The target was a GNAT acetyltransferase domain-containing protein from Bacillota.

Target sequence: MDISYKFATNEDLEFLVDMRIRDLKMFSNKKVDDKTIQNIREFYYSKIVKNECFTLLGISNNKVIATATIYYYDILLSNENSKGKVGQITNVWVSEEFRKQGIAAYMIKRLINISRDNVGMICLNSSKDALKLYNKIGFIKKDNYLIYNL

Starting minibinder: MSSEEFFKLMMQFLDIVKKAFSGKKLSDEEKQEQQKLYSELVKGLVGNPDHDTIVDAMAALMIKAGEEDKKNQ

Folding the sequences together gives this model.
Amino acid sequence: MDISYKFATNEDLEFLVDMRIRDLKMFSNKKVDDKTIQNIREFYYSKIVKNECFTLLGISNNKVIATATIYYYDILLSNENSKGKVGQITNVWVSEEFRKQGIAAYMIKRLINISRDNVGMICLNSSKDALKLYNKIGFIKKDNYLIYNL
Amino acid sequence: MSSEEFFKLMMQFLDIVKKAFSGKKLSDEEKQEQQKLYSELVKGLVGNPDHDTIVDAMAALMIKAGEEDKKNQ
């Protein structure tokens, strides 16, 4: 099976919005309201125009069969991140037919490669099933990270 | 696309990158033009054995240009 890869551009904006909505629906049966949809669209448009969001698309037979996104944001500078910039990976997906072929690892490594000179760290929230994948790539667990849900 | 057209578009893309690196502000129009040039250049690389390498190099330059432009604003 031949797979080609491209980074999404503003021409792919509505695909990116639909991709994100699909991911949100996987974790909730609630409909995503129109305000949230518009905010997602504004996020992608703004970040793409500023070169702050890159989504790699794997394509086979003119169909997107794999995705992976990295986007960037600033944090307060520290010894662990003297650049003060973080790359966040999200929207990692491979079609069931194409799984277990190293496609996700390949895409993640490309996202790391384009980012490595400009960020102090790259992070993600992993599913249970993906932990082995990310560990093999070189991601480590960070203890003592806490959230307060509002 | 012809080799001449490809090199013309690449030079235009690199001119925007160089502007950010020189400390000058990019307009919203220049940012949108860089996205358009990237899209056209990637289309011109279809079938090229170096496609993924060149695409990634352009993406890495765009990331760095975006950071430099943020500093310049």

Every structure and binding effect described here was computed, and none was measured.

The first step changed the binder's Q to P at position 35 and K to H at position 70. Q35, in helix 2, had hydrogen-bonded to the target's I48 backbone and N51 and rested against I48 and V49. K70, in helix 3, had formed a salt bridge with target D74. The variant was expected to bind far more weakly than its parent, the best design so far. No reliable complex emerged, perhaps because proline disrupts helices and a mostly neutral histidine replaces lysine poorly.

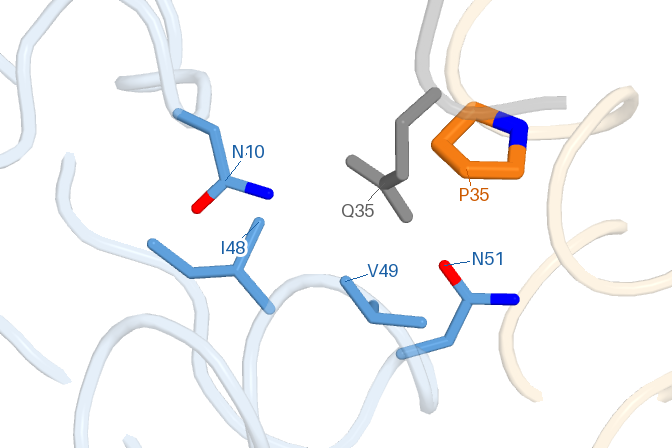
Q to P at position 35, with the old side chain gray, the new one orange, and target N10, I48, V49 and N51 blue. These views use one predicted model apiece and draw its polar contacts as dashes; only those that persist from model to model count as bonds in the text.

Next came K to Y at position 43 and D to K at position 56. Binder K43 had only grazed target E11, whereas D56, in helix 3, had paired with target R110 and leaned on I114. There was reason to expect much weaker binding. The binder's placement became uncertain, plausibly because lysine set a positive charge against the target's arginine.

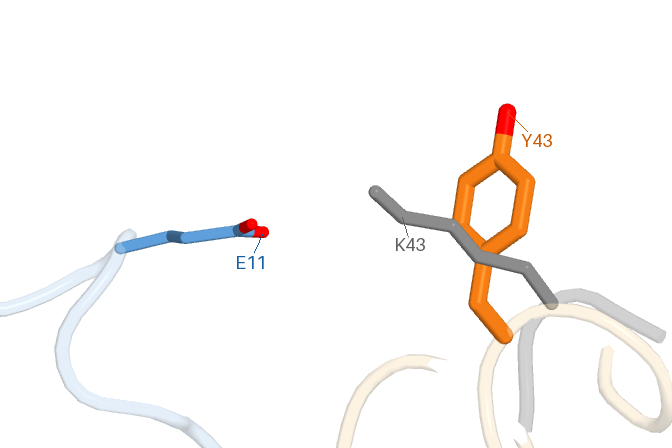
K to Y at position 43, overlaid on the parent's pose, with target E11.

The following step took Q to F at position 35 and M to F at position 62. Binder M62 had lain against target N51 and hydrogen-bonded to it through the backbone, so both old residues touched that asparagine. Predicted binding strength shrank sharply. No convincing pose was found, and the rigid rings may have crowded this patch.

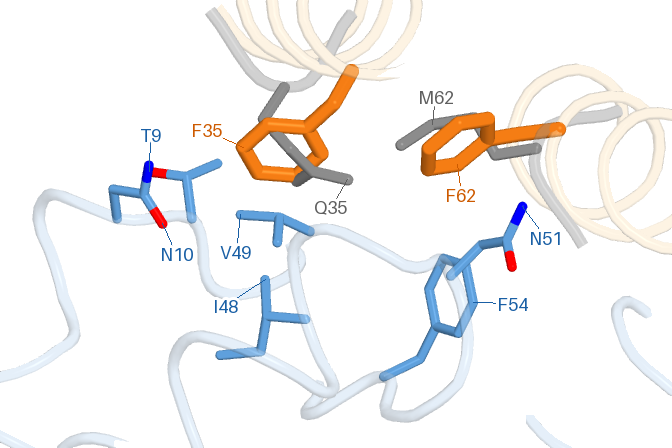
Q to F at position 35 and M to F at position 62, with target T9, N10, I48, V49, N51 and F54.

In helix 3, I went to A at position 63 and G to I at position 66. Binder I63 had nestled among target F54, Y72, I114 and N118, while G66 had brushed K50 and N51. Per the model, the pair probably impaired recognition severely. Without a dependable pose, we could only infer that alanine left a hydrophobic hollow unfilled, or that isoleucine lacked room.

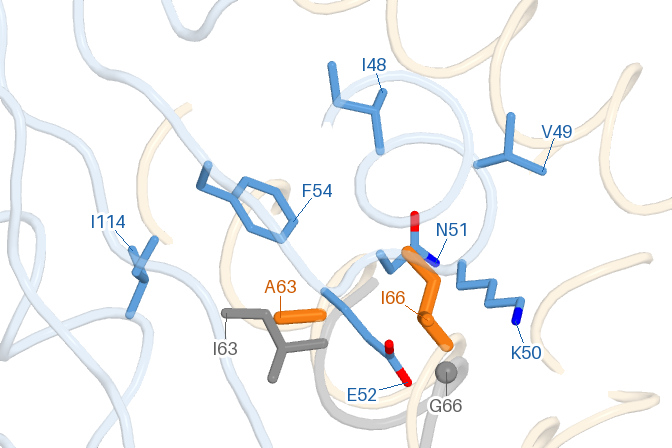
I to A at position 63 and G to I at position 66, overlaid on the parent's pose, with target I48 through E52, F54 and I114.

Then came H to Q at position 51 and D to S at position 56. The binder's H51 had scarcely reached target Y5, and D56 had held the salt bridge to R110. Against the parent, this variant lost heavily on predicted affinity. It had no trustworthy pose, consistent with a need for the negative charge that serine lacks.

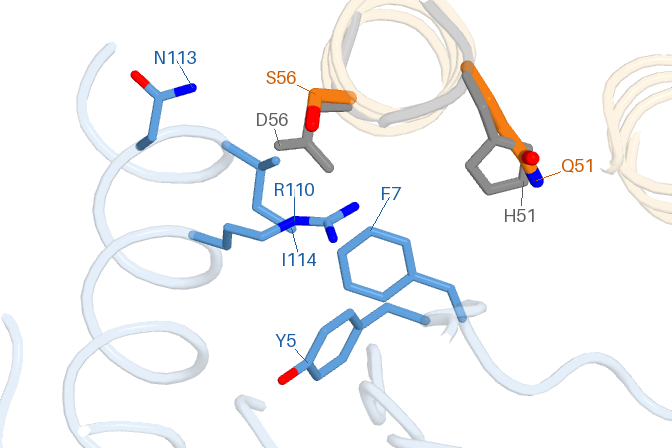
D to S at position 56 and H to Q at position 51, overlaid on the parent's pose, with target Y5, F7, R110, N113 and I114.

Another step made Y to E at position 38 and E to D at position 67. Binder Y38 had rested on target F7, and E67 had paired with target K85 while sitting near the like-charged D74. The modelled hold was far looser than the parent's. The docking was unresolved, but trading an aromatic ring for a charge beside F7 was a plausible cost, as was shortening the reach toward K85.

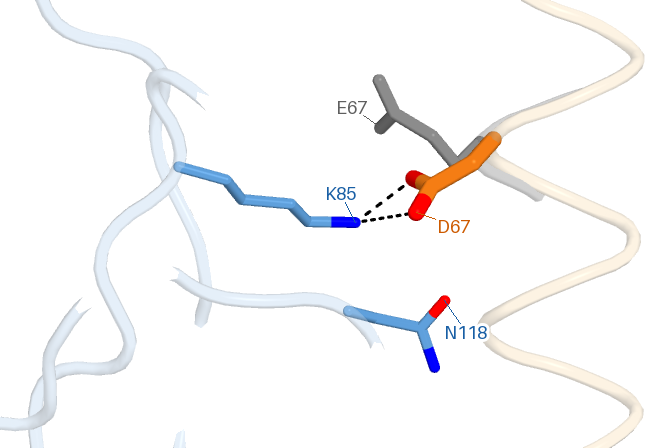
E to D at position 67, with target K85 and N118.

We turn to Q to A at position 35 and V to I at position 55. Binder Q35 had bridged target I48, V49 and N51, and V55 had touched target F7. This variant was predicted to bind more weakly than the parent. I55 still met F7, but A35 kept no lasting contact, suggesting it was too short. Elsewhere, binder V46 reached target K6, and binder E40 came close to the similarly charged target E11.

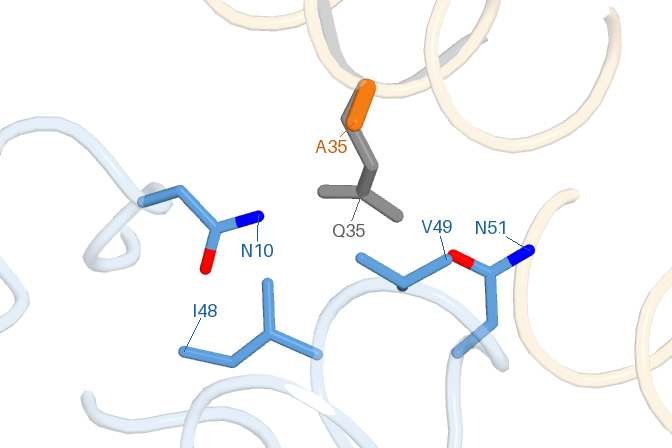
Q to A at position 35, with target N10, I48, V49 and N51.

The next mutations were H to R at position 51 and V to Q at position 55, where the binder had skimmed target Y5 and pressed on F7, respectively. There was reason to expect stronger binding. Both new residues hydrogen-bonded to the backbone of Y5, in a target strand. Long polar side chains probably suited those exposed backbone groups, though neither mutation was tested alone. This variant became the parent.

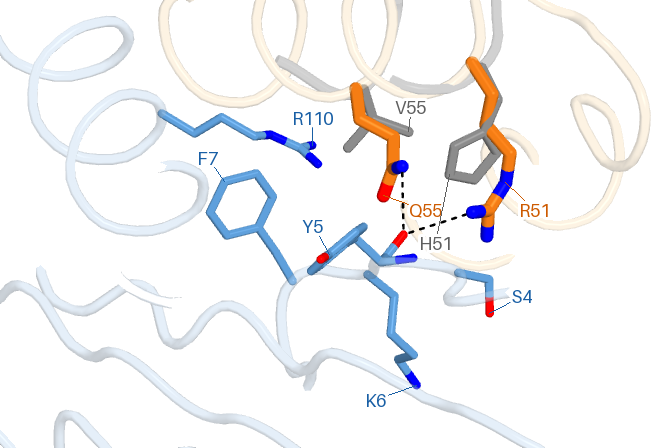
V to Q at position 55 and H to R at position 51, with target S4, Y5, K6, F7 and R110.

On that background came D to N at position 56 and A to G at position 60. Binder D56 had engaged target R110 and I114, with A60 also beside I114. Computed binding strength fell steeply, and no clear pose remained. Asparagine kept aspartate's shape without its charge, again implicating the salt bridge, although glycine could also have loosened the helix.

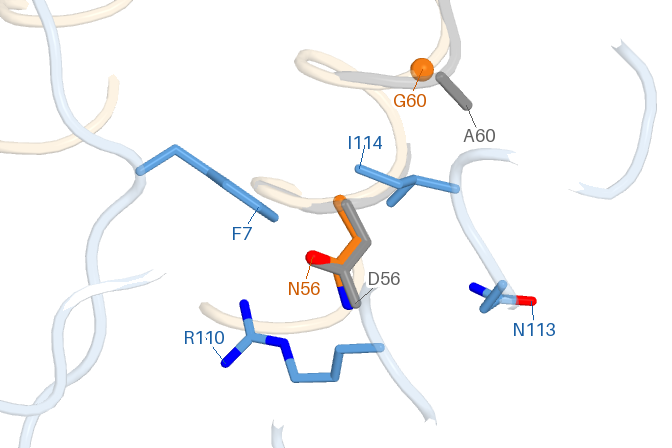
D to N at position 56 and A to G at position 60, overlaid on the parent's pose, with target F7, R110, N113 and I114.

The next step paired K to L at position 31 with I to M at position 63. Binder K31 had lightly touched target V49, while I63 had filled its largely hydrophobic site. Per the model, recognition probably suffered. L31 settled against V49, and M63 kept target F54, Y72 and N118 but lost I114. Isoleucine's branched shape may have fitted better.

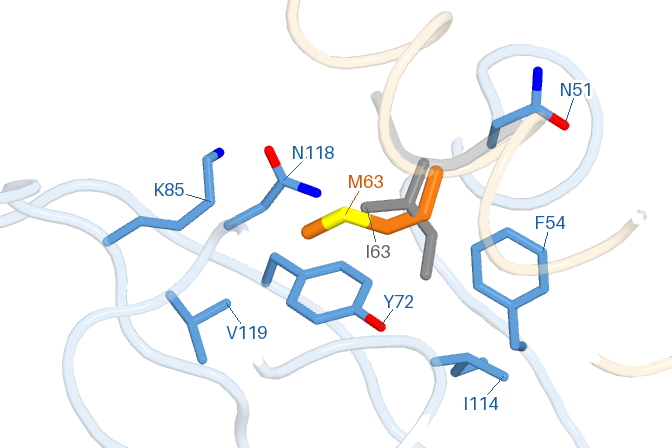
I to M at position 63, with target N51, F54, Y72, K85, I114, N118 and V119.

Then Y became W at position 38 and D became V at position 56, replacing the binder's partners for target F7 and R110. Against the parent, the variant lost badly on predicted affinity. It could not be placed reliably. Tryptophan may have been too bulky, but removing the charge at 56 had by now repeatedly accompanied large losses.

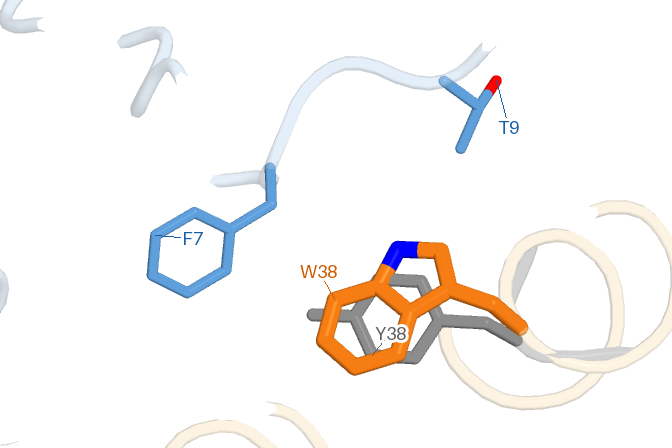
Y to W at position 38, overlaid on the parent's pose, with target F7 and T9.

Next were Q to L at position 35 and Q to E at position 55. These binder glutamines had hydrogen-bonded to the target, the former at I48 and N51, the latter at Y5. The predicted hold was much looser than the parent's, with no credible pose. Glutamate cannot donate a hydrogen bond to a backbone carbonyl as glutamine can, which offered one possible explanation.

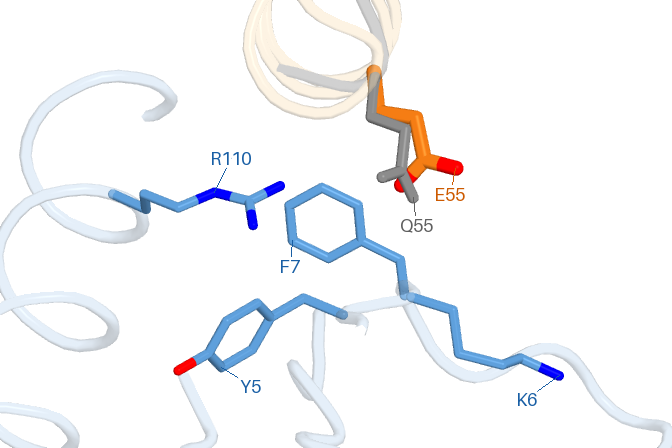
Q to E at position 55, with target Y5, K6, F7 and R110.

The following step changed Q to G at position 34 and K to N at position 70. Binder Q34 had hydrogen-bonded to target N51, and K70 had paired with D74. Binding was expected to be weaker than the parent's. G34 made no stable contact, and N70 hydrogen-bonded to target E52 instead. Binder M62 gained target F54, while binder R51 lost its bond to Y5. The new contacts apparently did not repay the lost ones.

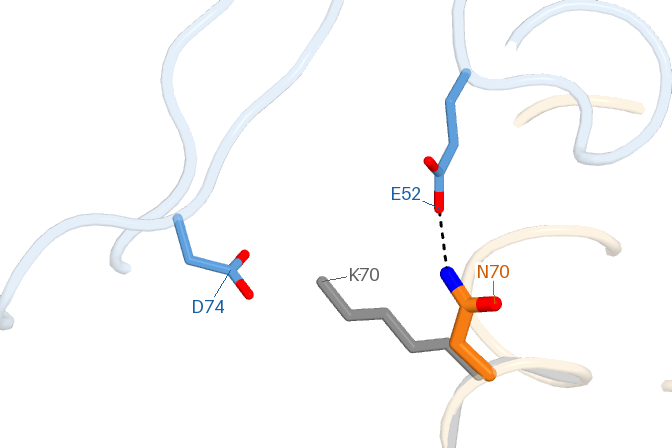
K to N at position 70, with target E52 and D74.

In helix 2 came Q to E at position 32 and S to Y at position 39. Binder Q32 had hydrogen-bonded to target Y45, and S39 had hardly touched T9 and E11. There was reason to expect far weaker binding. Yet E32 kept the hydrogen bond and Y39 lay against target E11, so the contacts did not explain the drop.

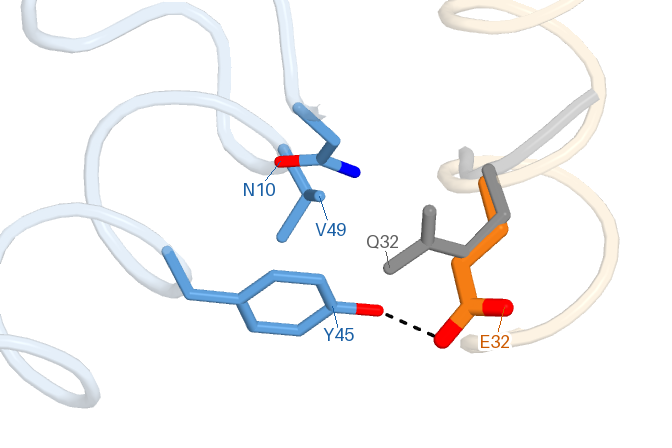
Q to E at position 32, with target N10, Y45 and V49.

Another step made Q to L at position 32 and Q to L at position 35, where the binder had hydrogen-bonded to target Y45, I48 and N51. Predicted binding strength grew. L32 lay against Y45, L35 against target N10, I48 and V49, and binder D52 gained a backbone hydrogen bond to target R110. This largely nonpolar face of a target helix seemed to suit leucines. Since L35 had also appeared in a large loss, E55 may have been responsible then, or L35 may have needed L32. Both leucines were carried into the new parent.

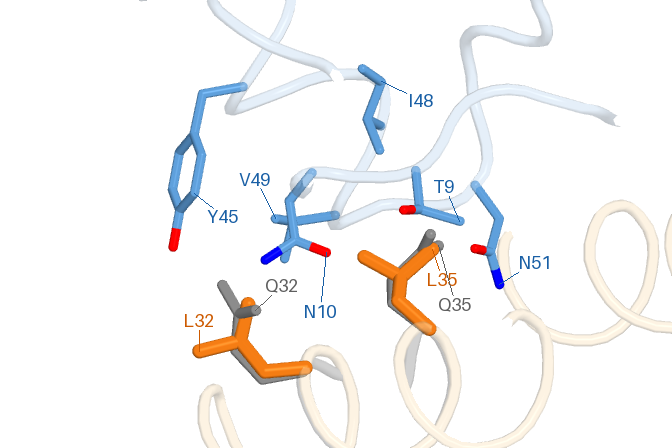
Q to L at positions 35 and 32, with target T9, N10, Y45, I48, V49 and N51.

From there, L went to N at position 35 and Q back to V at position 55. Binder L35 had covered target N10, I48 and V49, and Q55 had bonded to Y5. Per the model, recognition was probably much impaired. N35 hydrogen-bonded to the backbone of target N10, V55 returned to F7, and binder D52 lost its backbone bond to R110. Giving up both the nonpolar packing and the strand bond likely outweighed these replacements.

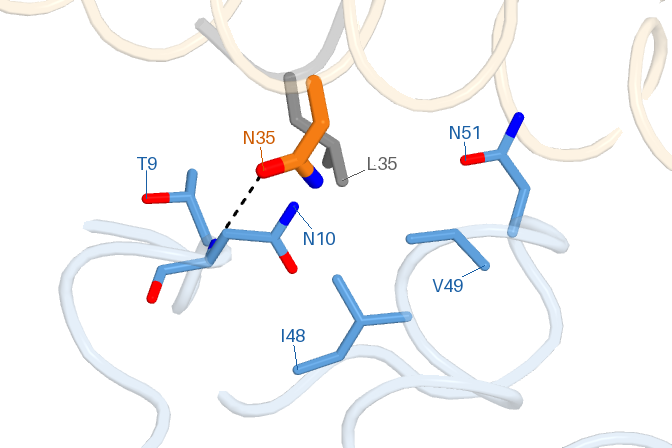
L to N at position 35, with target T9, N10, I48, V49 and N51.

Then came I to H at position 63 and K to D at position 64. Binder I63 had sat among target F54, Y72, I114 and N118, with K64 just reaching D117 and N118. Against the parent, the variant lost greatly on computed affinity and had no secure pose. Histidine may have been too polar for the hollow, and aspartate may have repelled target D117.

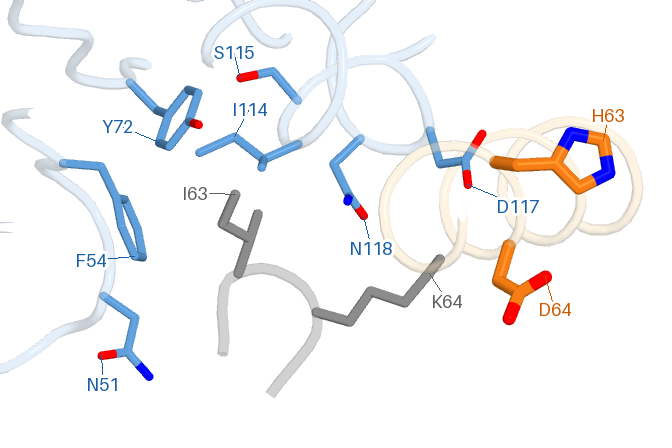
I to H at position 63 and K to D at position 64, overlaid on the parent's pose, with target N51, F54, Y72, I114, S115, D117 and N118.

The next pair was A to E at position 59 and A to R at position 60. Binder A59 had tucked against target F7, F54 and I114, while A60 had grazed I114. The modelled hold was far looser than the parent's. No arrangement was convincing, possibly because alanine's snug nonpolar site could not take a larger, charged side chain.

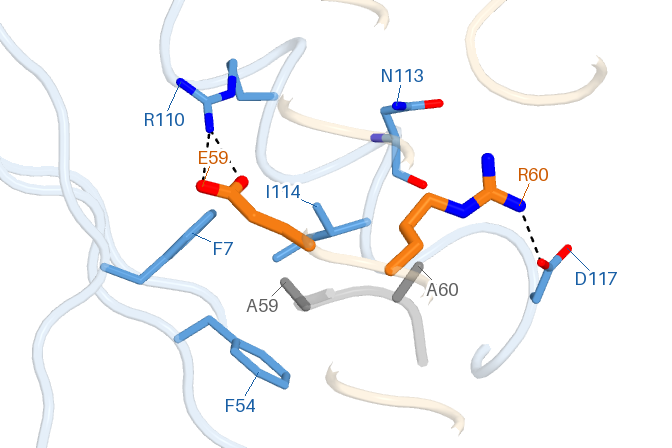
A to E at position 59 and A to R at position 60, overlaid on the parent's pose, with target F7, F54, R110, N113, I114 and D117.

A further step changed G to N at position 44 and K to Q at position 70. Binder G44 had no regular target contact, and K70 had paired with target D74 near the like-charged K85. The variant was predicted to bind much more weakly than the parent. N44 found no partner, and Q70 merely brushed K85. Binder Q55 gained target F7, but binder K31, Q34 and L35 lost target V49, N51 and N10, respectively. Losing the salt bridge may have let the binder shift.

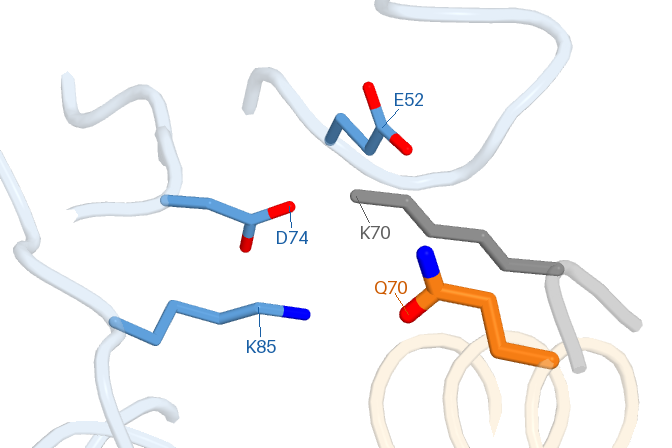
K to Q at position 70, with target E52, D74 and K85.

The best design overall therefore carried L32, L35, R51 and Q55. It was predicted to bind more strongly than the starting design, with a confidently modelled interface.

Final sequence: MSSEEFFKLMMQFLDIVKKAFSGKKLSDEEKLEQLKLYSELVKGLVGNPDRDTIQDAMAALMIKAGEEDKKNQ

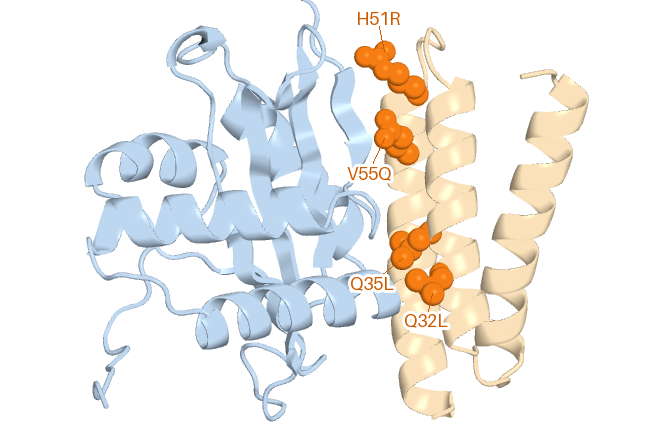
The final complex, with the target pale blue, the binder pale orange, and side chains that differ from the start as orange spheres.

Because mutations came in pairs, the preferences at single positions remained inferences. In binder helix 2, the predictions favored leucines at 32 and 35 against target Y45, I48 and V49, glutamine at 34 for target N51, and tyrosine at 38 on target F7. In helix 3, they favored glutamine at 55 for the target's Y5 backbone, introduced with arginine at 51, whose own bond did not persist in the final model. They also favored a small alanine at 59 and a branched isoleucine at 63 against target F54 and I114, with M62 beside target N51. Around that core, the favored binder kept aspartates at 52 and 56 for target R110, and lysine at 70 for target D74. The predictions argued against removing the charges at 56 or 70, placing proline, phenylalanine or short side chains at 35, and putting charged or polar groups into the nonpolar sites at 38, 59 and 63.